# Varying a helical minibinder against HmoB

A tryptophan sits among histidines and phenylalanines at a site on HmoB, a bacterial heme-degrading monooxygenase. Its indole ring offers a binder both a broad nonpolar face and an NH group that can donate a hydrogen bond. Helices, strands and loops make up the surface around it, and variants of a 66-residue minibinder were ranked against that surface. All structures and binding effects described here were computed, and none was measured.

Target sequence: MKASQAIWPSFVGEPMVGSMHVVISQFVVANDMEEEVRQAFRDRPHLVDDAPGFVRMEVVCPVEEPAKFWLMTYWEDAESFQSWHRSHKYQDSHMGIPKGLKLVPGQNKIFQFNHICS

Starting binder: SKEAQISRSRQALSAFEEAHEAEMARIDALGDDSEATREEREQAKLFNGFHTGIFQDMLEGVKQKN

A model of the two together, with the target as the first chain:
């Protein structure tokens, strides 16, 4: 199959995958609830996977820092992420929800990257 | 189970909302409008919006009926 060969001269790099936008979030669980957080991600419904332009999500912890989480999400372009983010920026879901999870202050970080290759 | 998935997602949303409120209060207490403080505020908003979106979509996916 040589469709990709015919396309290369026309594209600035890879098809939508080669221009992906990567958003990585870091946080650290403070109160020994990291397994509950891991289970929440394992059990998650994959509805975000239907968001326009979403490619995938991966969740990892450093081997020696099990309370630290990195959520790595991949988007076809920055606009796809920004559109999804804007559609979720207004919310008020607080209906007597029990408090359990605590995060370490000052460890919440979010980074944005241009994807180069896989 | 669906009930457990809903409960965990709601707990996560609540925890991230609490963390966001605390972070915004910390930044506000710095008492300045420096470039560094503005950047911290924007990062906090992006972080919170990102997690709100992730867990809202998880909740919607579990609660989605046919």
């Amino acid at each position: 199959m040589k469709a990709s060969q015919a396309i290369w001269p026309s594209f600035v790099g890879e098809p939508m995958v080669g221009s992906m936008h990567v958003v990585i979030s870091q946080f650290v669980v403070a109160n020994d609830m990291e397994e509950e957080v891991r289970q929440a991600f394992r059990d998650r419904p994959h509805l975000v996977d239907d968001a326009p332009g979403f490619v995938r999500m991966e969740v990892v912890c450093p081997v020696e820092e099990p309370a630290k989480f990195w959520l790595m999400t991949y988007w076809e372009d920055a606009e796809s992420f920004q559109s999804w983010h804007r559609s979720h920026k207004y919310q008020d879901s607080h209906m007597g929800i029990p408090k359990g999870l605590k995060l370490v202050p000052g460890q919440n970080k979010i980074f944005q990257f241009n994807h180069i290759c896989s | 189970s669906k009930e457990a998935q809903i409960s965990r997602s709601r707990q996560a949303l609540s925890a991230f909302e609490e963390a966001h409120e605390a972070e915004m209060a910390r930044i506000d207490a710095l008492g300045d409008d420096s470039e560094a403080t503005r950047e911290e505020r924007e990062q906090a908003k992006l972080f919170n919006g990102f997690h709100t979106g992730i867990f809202q979509d998880m909740l919607e996916g579990v609660k989605q009926k046919n």

In the starting model, the binder's second helix lay along the site. Binder F50 nestled among target V23, S25, L71, T73, F81, I110 and the tryptophan, W84. Binder H51 formed a hydrogen bond with target S25, and binder D57 did so with target W84 and H88. The first helix reached the target helix around D43 and the target loop around L101.

Each step made one mutation in the running best, initially the starting binder, and was compared with it.

## Step 1: D57E

Computed binding went down with D57E. The aspartate, in the binder's second helix, had rested against target V48 and H88 and formed hydrogen bonds with W84 and H88. Glutamate keeps the charge but is longer by a methylene group, and it could not be placed reliably in the model. A reasonable inference is that these bonds depend on the reach of the side chain as well as its chemistry. D57 stayed.

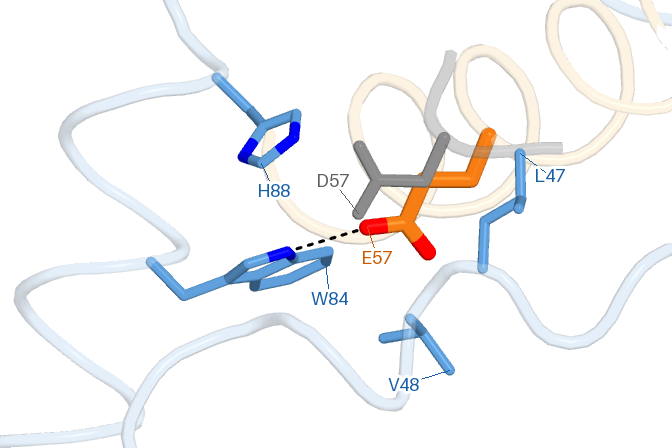
D57E is shown with the old side chain in gray, the new one in orange, and target L47, V48, W84 and H88 in blue. Dashes in these pictures mark polar contacts in a single prediction; the description keeps to bonds found in a majority of the models.

## Step 2: F47A

The calculation favored F47A. In the second helix, the phenylalanine had leaned on target F27 and N108, whereas alanine met the target strand at K109 and I110. Binder F16 picked up the contact with target N108, binder A15 reached target L103, and binder H51 gained a hydrogen bond to the backbone of target Q26. Binder L46 lost touch with target F81.

A large ring can make contacts of its own while holding its neighbors away, so removing this one may have let the helices settle more closely. F47A joined the running best.

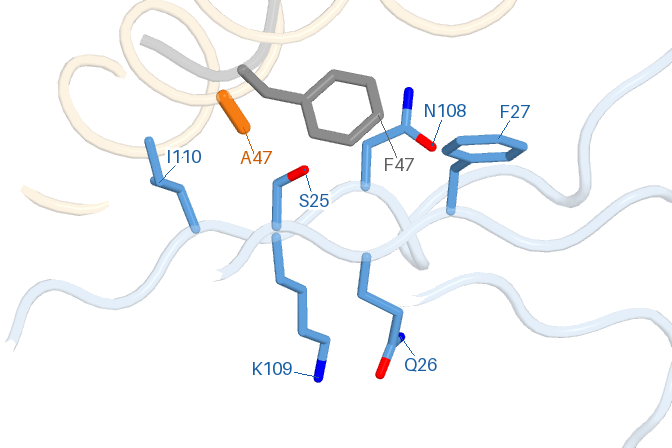
Binder mutation F47A is shown with target S25, Q26, F27, N108, K109 and I110.

## Step 3: D57P

The predicted effect of D57P was strongly negative. Proline cannot reproduce the aspartate's hydrogen bonds to target W84 and H88, and it also lacks the backbone NH that helps hold a helix together. That added liability may be why it fared worse than glutamate, although its modelled position was too uncertain to confirm this. The mutation was dropped.

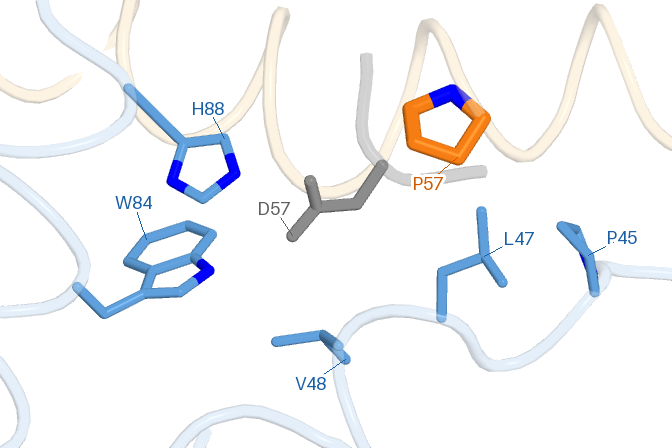
Binder mutation D57P appears beside target P45, L47, V48, W84 and H88.

## Step 4: K65S

With K65S, the design was expected to be a stronger binder. The lysine, in the loop at the binder's C-terminal end, had touched target P45 in the running best. Serine made no consistent contact with the target, and binder Q5 lost a hydrogen bond to the backbone of target D43. These losses do not explain the improvement. K65S was carried forward alongside F47A.

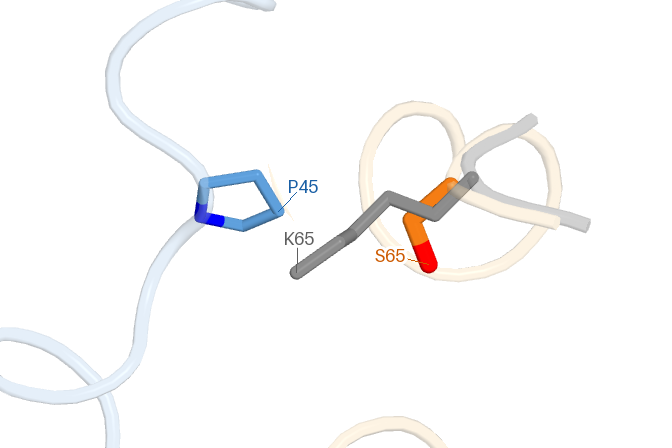
Binder mutation K65S is drawn with target P45.

## Step 5: H51M

H51M sent computed binding sharply down. From the second helix, the histidine had fitted against target S25, F27 and N108, with a hydrogen bond to S25. Methionine is flexible and a poor hydrogen-bonding partner, and the model left its placement unresolved. The result suggests that this spot suits a flat, polar ring able to pair with the serine. H51 was retained.

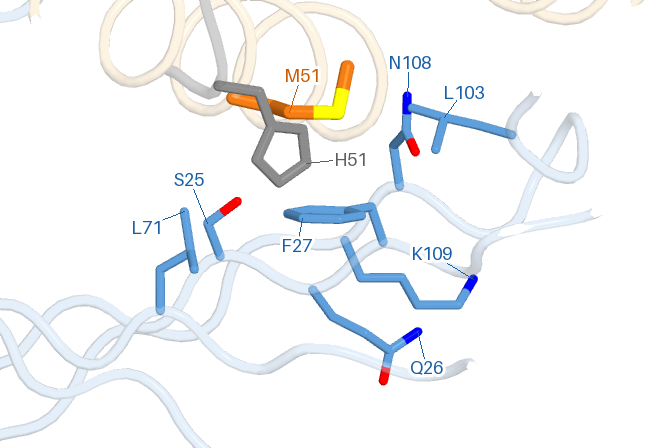
Binder mutation H51M is shown among target residues including S25, F27, L71 and N108.

## Step 6: R8F

R8F was strongly favored by the calculation. The arginine, in the first helix, had formed a salt bridge with target D43. Phenylalanine gave that up and lay against E36, V37 and A40 on the target helix. New hydrogen bonds also linked binder Q5 to the backbone of target D43, binder Q11 to the backbone of target L101, and the backbone of binder F50 to target H85.

Salt bridges near a protein's surface compete with water, so covering the nonpolar patch at target V37 and A40 was plausibly worth more. The running best became R8F/F47A/K65S.

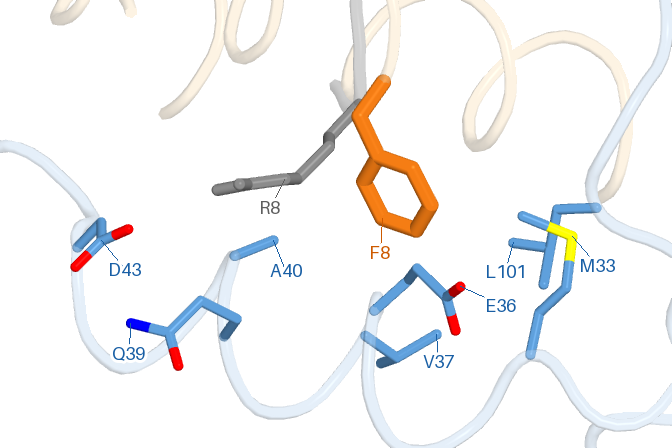
Binder mutation R8F appears with target residues including E36, V37, A40 and D43.

## Step 7: G53I

The G53I variant was expected to be a much weaker binder. Glycine in the second helix had only grazed target W84 and H88. Isoleucine pressed against both, and against target H85, but binder D57 lost its hydrogen bonds to W84 and H88. Binder E17 also parted from target Y90.

Glycine is usually a poor helix former, yet here its lack of a side chain probably left room for D57, a turn away, to reach its partners. G53 stayed.

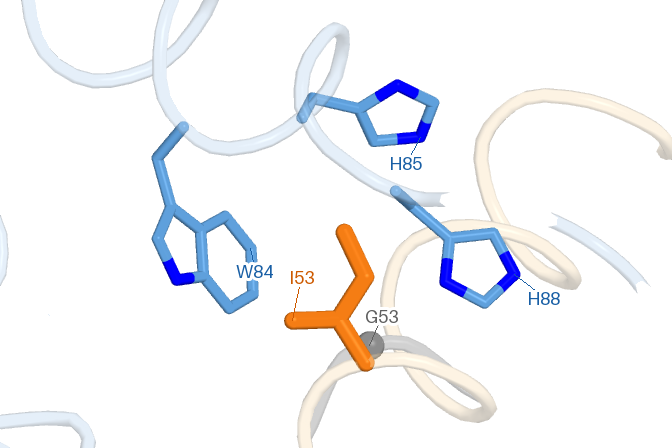
Binder mutation G53I is drawn beside target W84, H85 and H88.

## Step 8: L46F

Computed binding was about the same with L46F. The second-helix leucine had contacted target H85 and I110, with a hydrogen bond from its backbone to H85. Phenylalanine preserved these and extended to target F81 and Q112. Meanwhile, binder E17 left target Y90, binder A19 left target L103, and binder F50 lost its backbone bond to H85. The gains and losses may have cancelled, and the running best kept leucine.

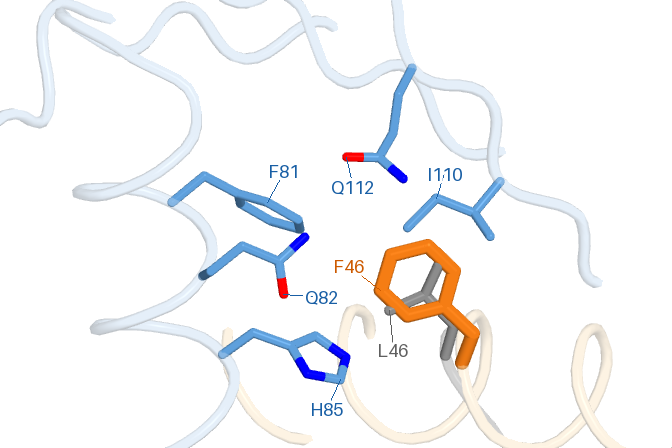
Binder mutation L46F is shown with target F81, Q82, H85, I110 and Q112.

## Step 9: E18W

E18W had an essentially neutral predicted effect. This first-helix position traded a salt bridge with target K102 for contact between the new indole and target loop residues G96, I97 and P98. Binder F8 also reached target L101 and binder I54 reached target F41, while binder T52 lost target Y90. Charge pairing and nonpolar contact seemed to serve about equally well along this loop. The mutation was not kept.

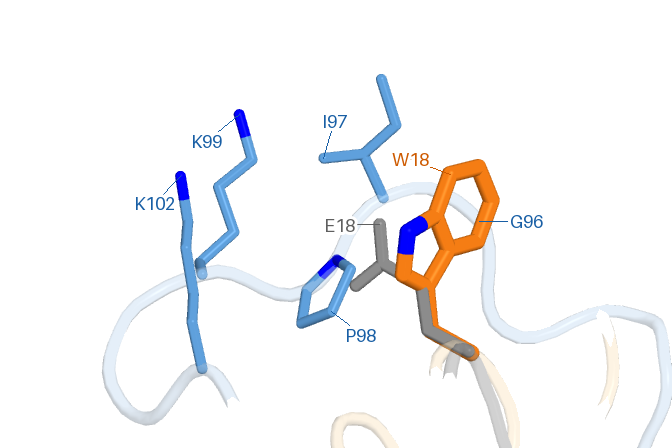
Binder mutation E18W appears near target G96, I97, P98, K99 and K102.

## Step 10: I54Y

The calculation heavily disfavored I54Y. Isoleucine in the second helix had sat against target L71 and W84. Tyrosine kept W84 but left L71, reaching target F41 and M57 and forming a hydrogen bond with target R44. Binder A47 and M58 gained contact with target N108 and V48, respectively, but binder F8, A19 and L46 lost their respective contacts with target E36, L103 and H85.

Such scattered changes suggest that the long, polar-tipped ring fitted only by shifting the binder. I54 remained.

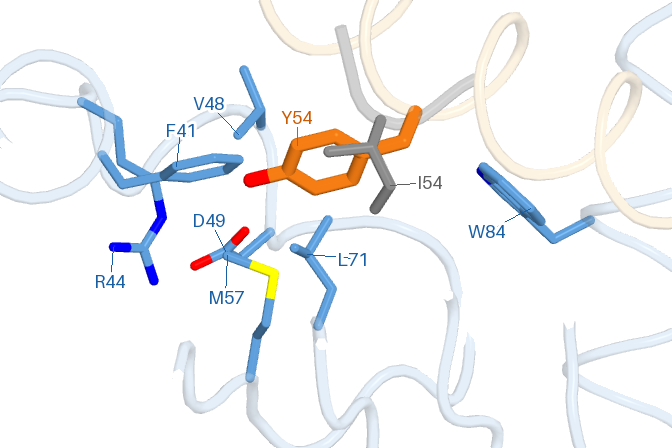
Binder mutation I54Y is shown among target residues including F41, R44, M57, L71 and W84.

## Step 11: F8I

F8I left computed binding roughly level. In the first helix, isoleucine still met target E36 and V37, though it no longer reached A40. Binder Q5 came against target D43 and binder F55 against target F27, while binder A19 lost target L103. Together with step 6, this suggests that nonpolar character mattered more here than an aromatic ring. Phenylalanine stayed in the running best.

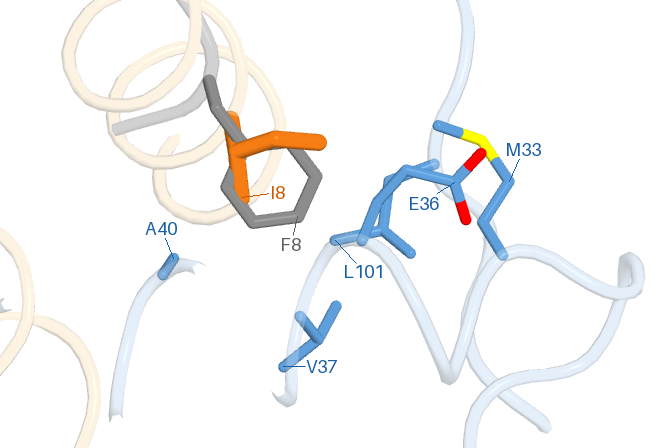
Binder mutation F8I is drawn with target M33, E36, V37, A40 and L101.

## Step 12: M58R

M58R was neither favored nor disfavored by the calculation. The methionine, late in the second helix, had rested on target A40, F41 and R44. Arginine instead formed a salt bridge with target D43, made a hydrogen bond to the backbone of A40 and touched H46. Binder Q5 lost its bond to the D43 backbone, and binder V62 lost target P45. The new polar contacts apparently only made up for what was given away, and M58 was retained.

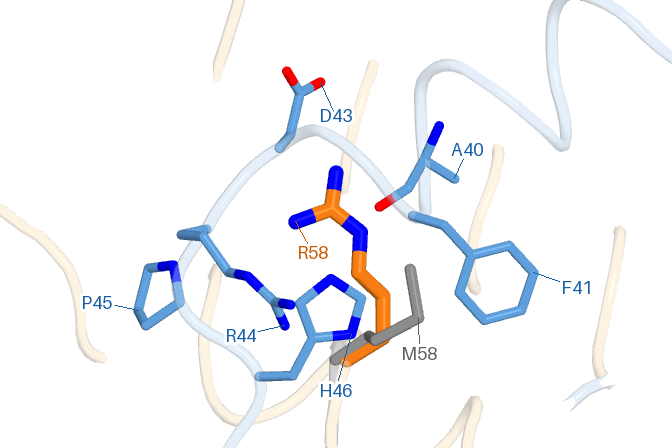
Binder mutation M58R appears with target A40, F41, D43, R44, P45 and H46.

## Step 13: E17M

The E17M variant was expected to bind about as well as the running best. Both glutamate and methionine lay against target Y90 from the first helix, and binder Q11 gained contact with target P98 and K99. The negative charge therefore seemed dispensable for meeting the tyrosine, but removing it brought no clear advantage. E17 stayed.

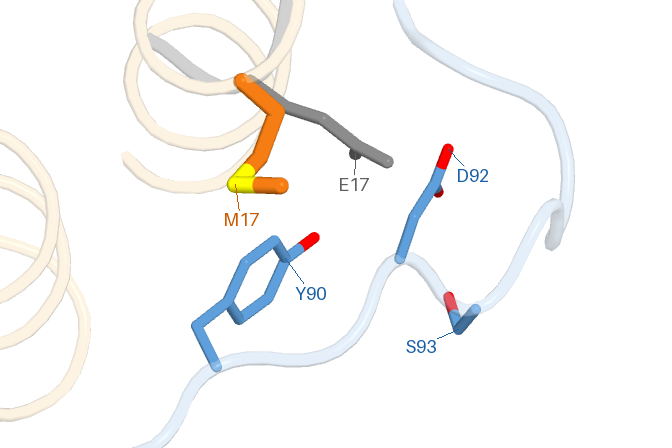
Binder mutation E17M is shown beside target Y90, D92 and S93.

## Step 14: F16M

Computed binding held steady with F16M. The first-helix phenylalanine had touched target F27, L103 and N108. Methionine kept F27 and L103, and binder F55 also came into contact with F27. A flexible nonpolar chain appeared able to stand in for the ring, but the mutation was not carried forward.

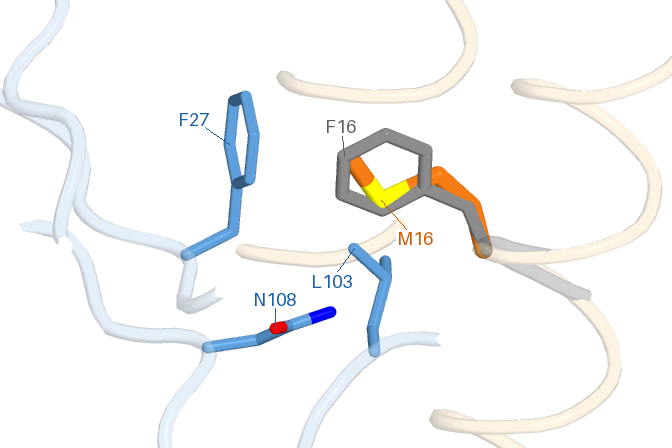
Binder mutation F16M is drawn with target F27, L103 and N108.

## Step 15: Q56L

The predicted effect of Q56L was negligible. In the running best, this second-helix glutamine lay against target Y90. Leucine kept that contact and added target H88, while binder I54 reached target F41. The extra nonpolar contact may have been too modest to matter, and Q56 remained.

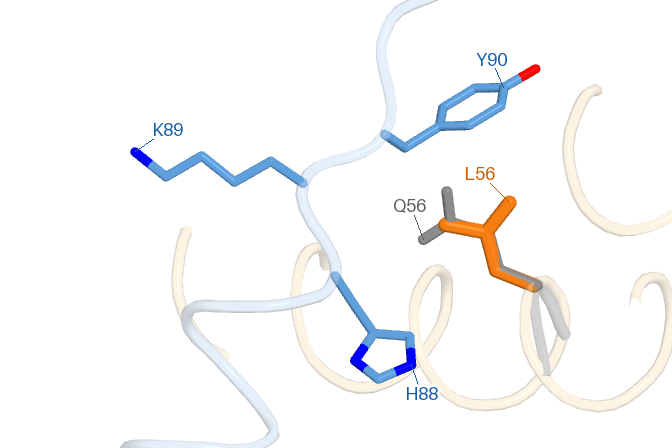
Binder mutation Q56L appears next to target H88, K89 and Y90.

## Step 16: T52F

With T52F, the calculation showed no clear preference. Threonine in the second helix had touched target Y90, and the larger phenylalanine spanned H88 and Y90. Binder E17 moved from target Y90 to D92 and formed a hydrogen bond with the backbone of target S93. This brought the negative charges of E17 and D92 close together, which may have offset any benefit. The running best was unchanged.

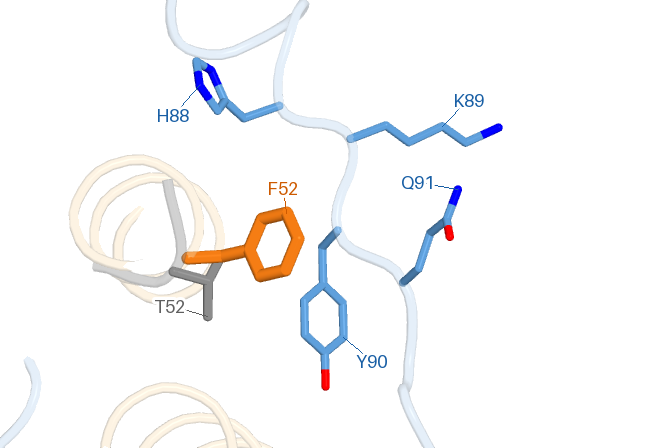
Binder mutation T52F is shown with target H88, K89, Y90 and Q91.

## Step 17: G61S

G61S made little difference to computed binding. The glycine, near the end of the second helix, had only brushed target P45 and L47. Serine rested on P45 and formed a hydrogen bond with the backbone of target V48, and binder S65 also met P45. There was room for a small side chain, though its new bond may simply have replaced one with water. G61 was kept.

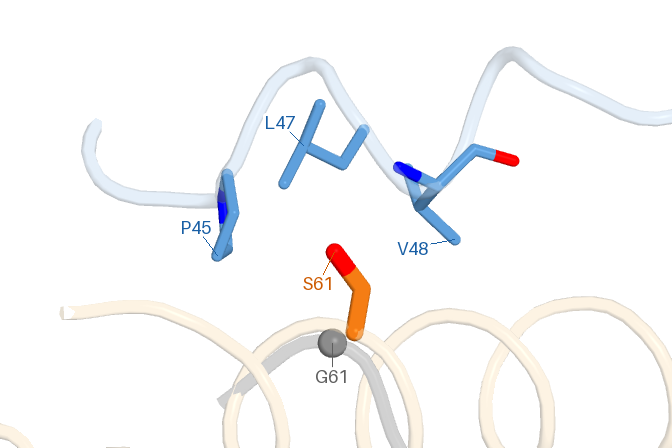
Binder mutation G61S is drawn beside target P45, L47 and V48.

## Step 18: D28E

The predicted effect of D28E was close to neutral. Neither acidic side chain made lasting contact with the target from this first-helix position, although binder E17 lost touch with target Y90. The same substitution had been disfavored at binder position 57, but here there was presumably no interface geometry for the extra length to upset. D28 stayed.

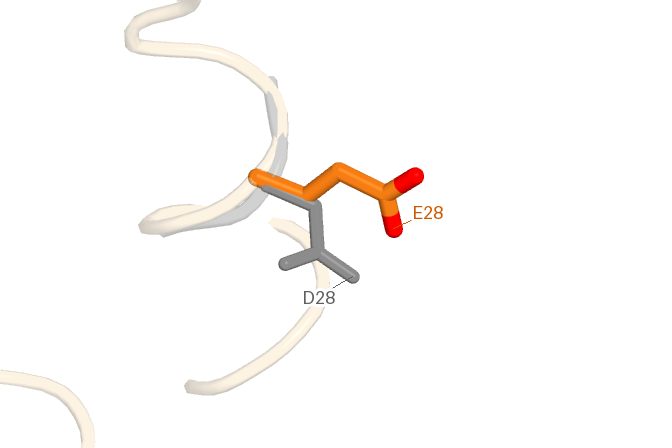
Binder mutation D28E is shown with no target residue near enough to be drawn.

## The overall best: R8F/F47A/K65S

The best design of the series carried R8F/F47A/K65S. It was expected to be a much stronger binder than the start, and its interface was modelled with confidence.

Final sequence: SKEAQISFSRQALSAFEEAHEAEMARIDALGDDSEATREEREQAKLANGFHTGIFQDMLEGVKQSN

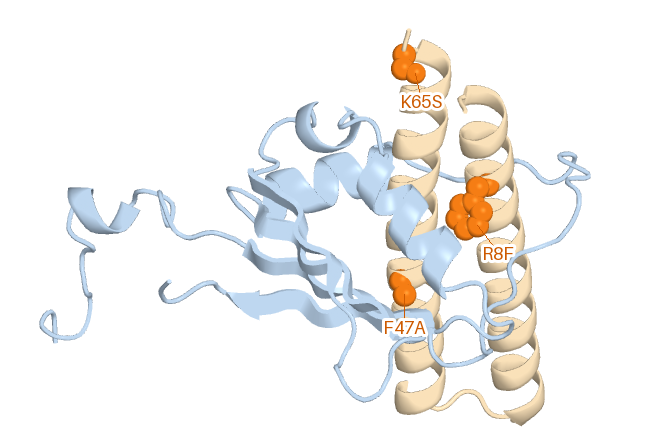
The whole final complex has the target in pale blue and the binder in pale orange, with the side chains changed by R8F/F47A/K65S as orange spheres.

## What HmoB wants from a binder

The predictions favored a closely fitted second helix. Binder F50 occupied the largely nonpolar patch around target L71, F81 and W84, although it was never varied. Among the side chains tried, the preferences were for histidine at binder position 51 to pair with target S25, a compact nonpolar residue at 54 against target L71 and W84, and the short carboxylate of aspartate at 57 to bond with target W84 and H88. Small residues were favored nearby, with alanine at binder position 47 and glycine at 53.

On the first helix, the predictions favored a nonpolar side chain at position 8, facing target E36 and V37, where phenylalanine and isoleucine did similarly well. Binder position 16 accepted phenylalanine or methionine against target F27 and L103. Serine was preferred to lysine at binder position 65 for reasons the contacts left unclear, and the mutations tried at 17, 18, 28, 46, 52, 56, 58 and 61 made little difference.

The changes to avoid, according to the predictions, were replacing binder H51 with methionine, lengthening D57 or exchanging it for proline, and adding bulk at binder positions 53 and 54. Beside target W84, G53I and I54Y each made new contacts, yet computed binding fell sharply.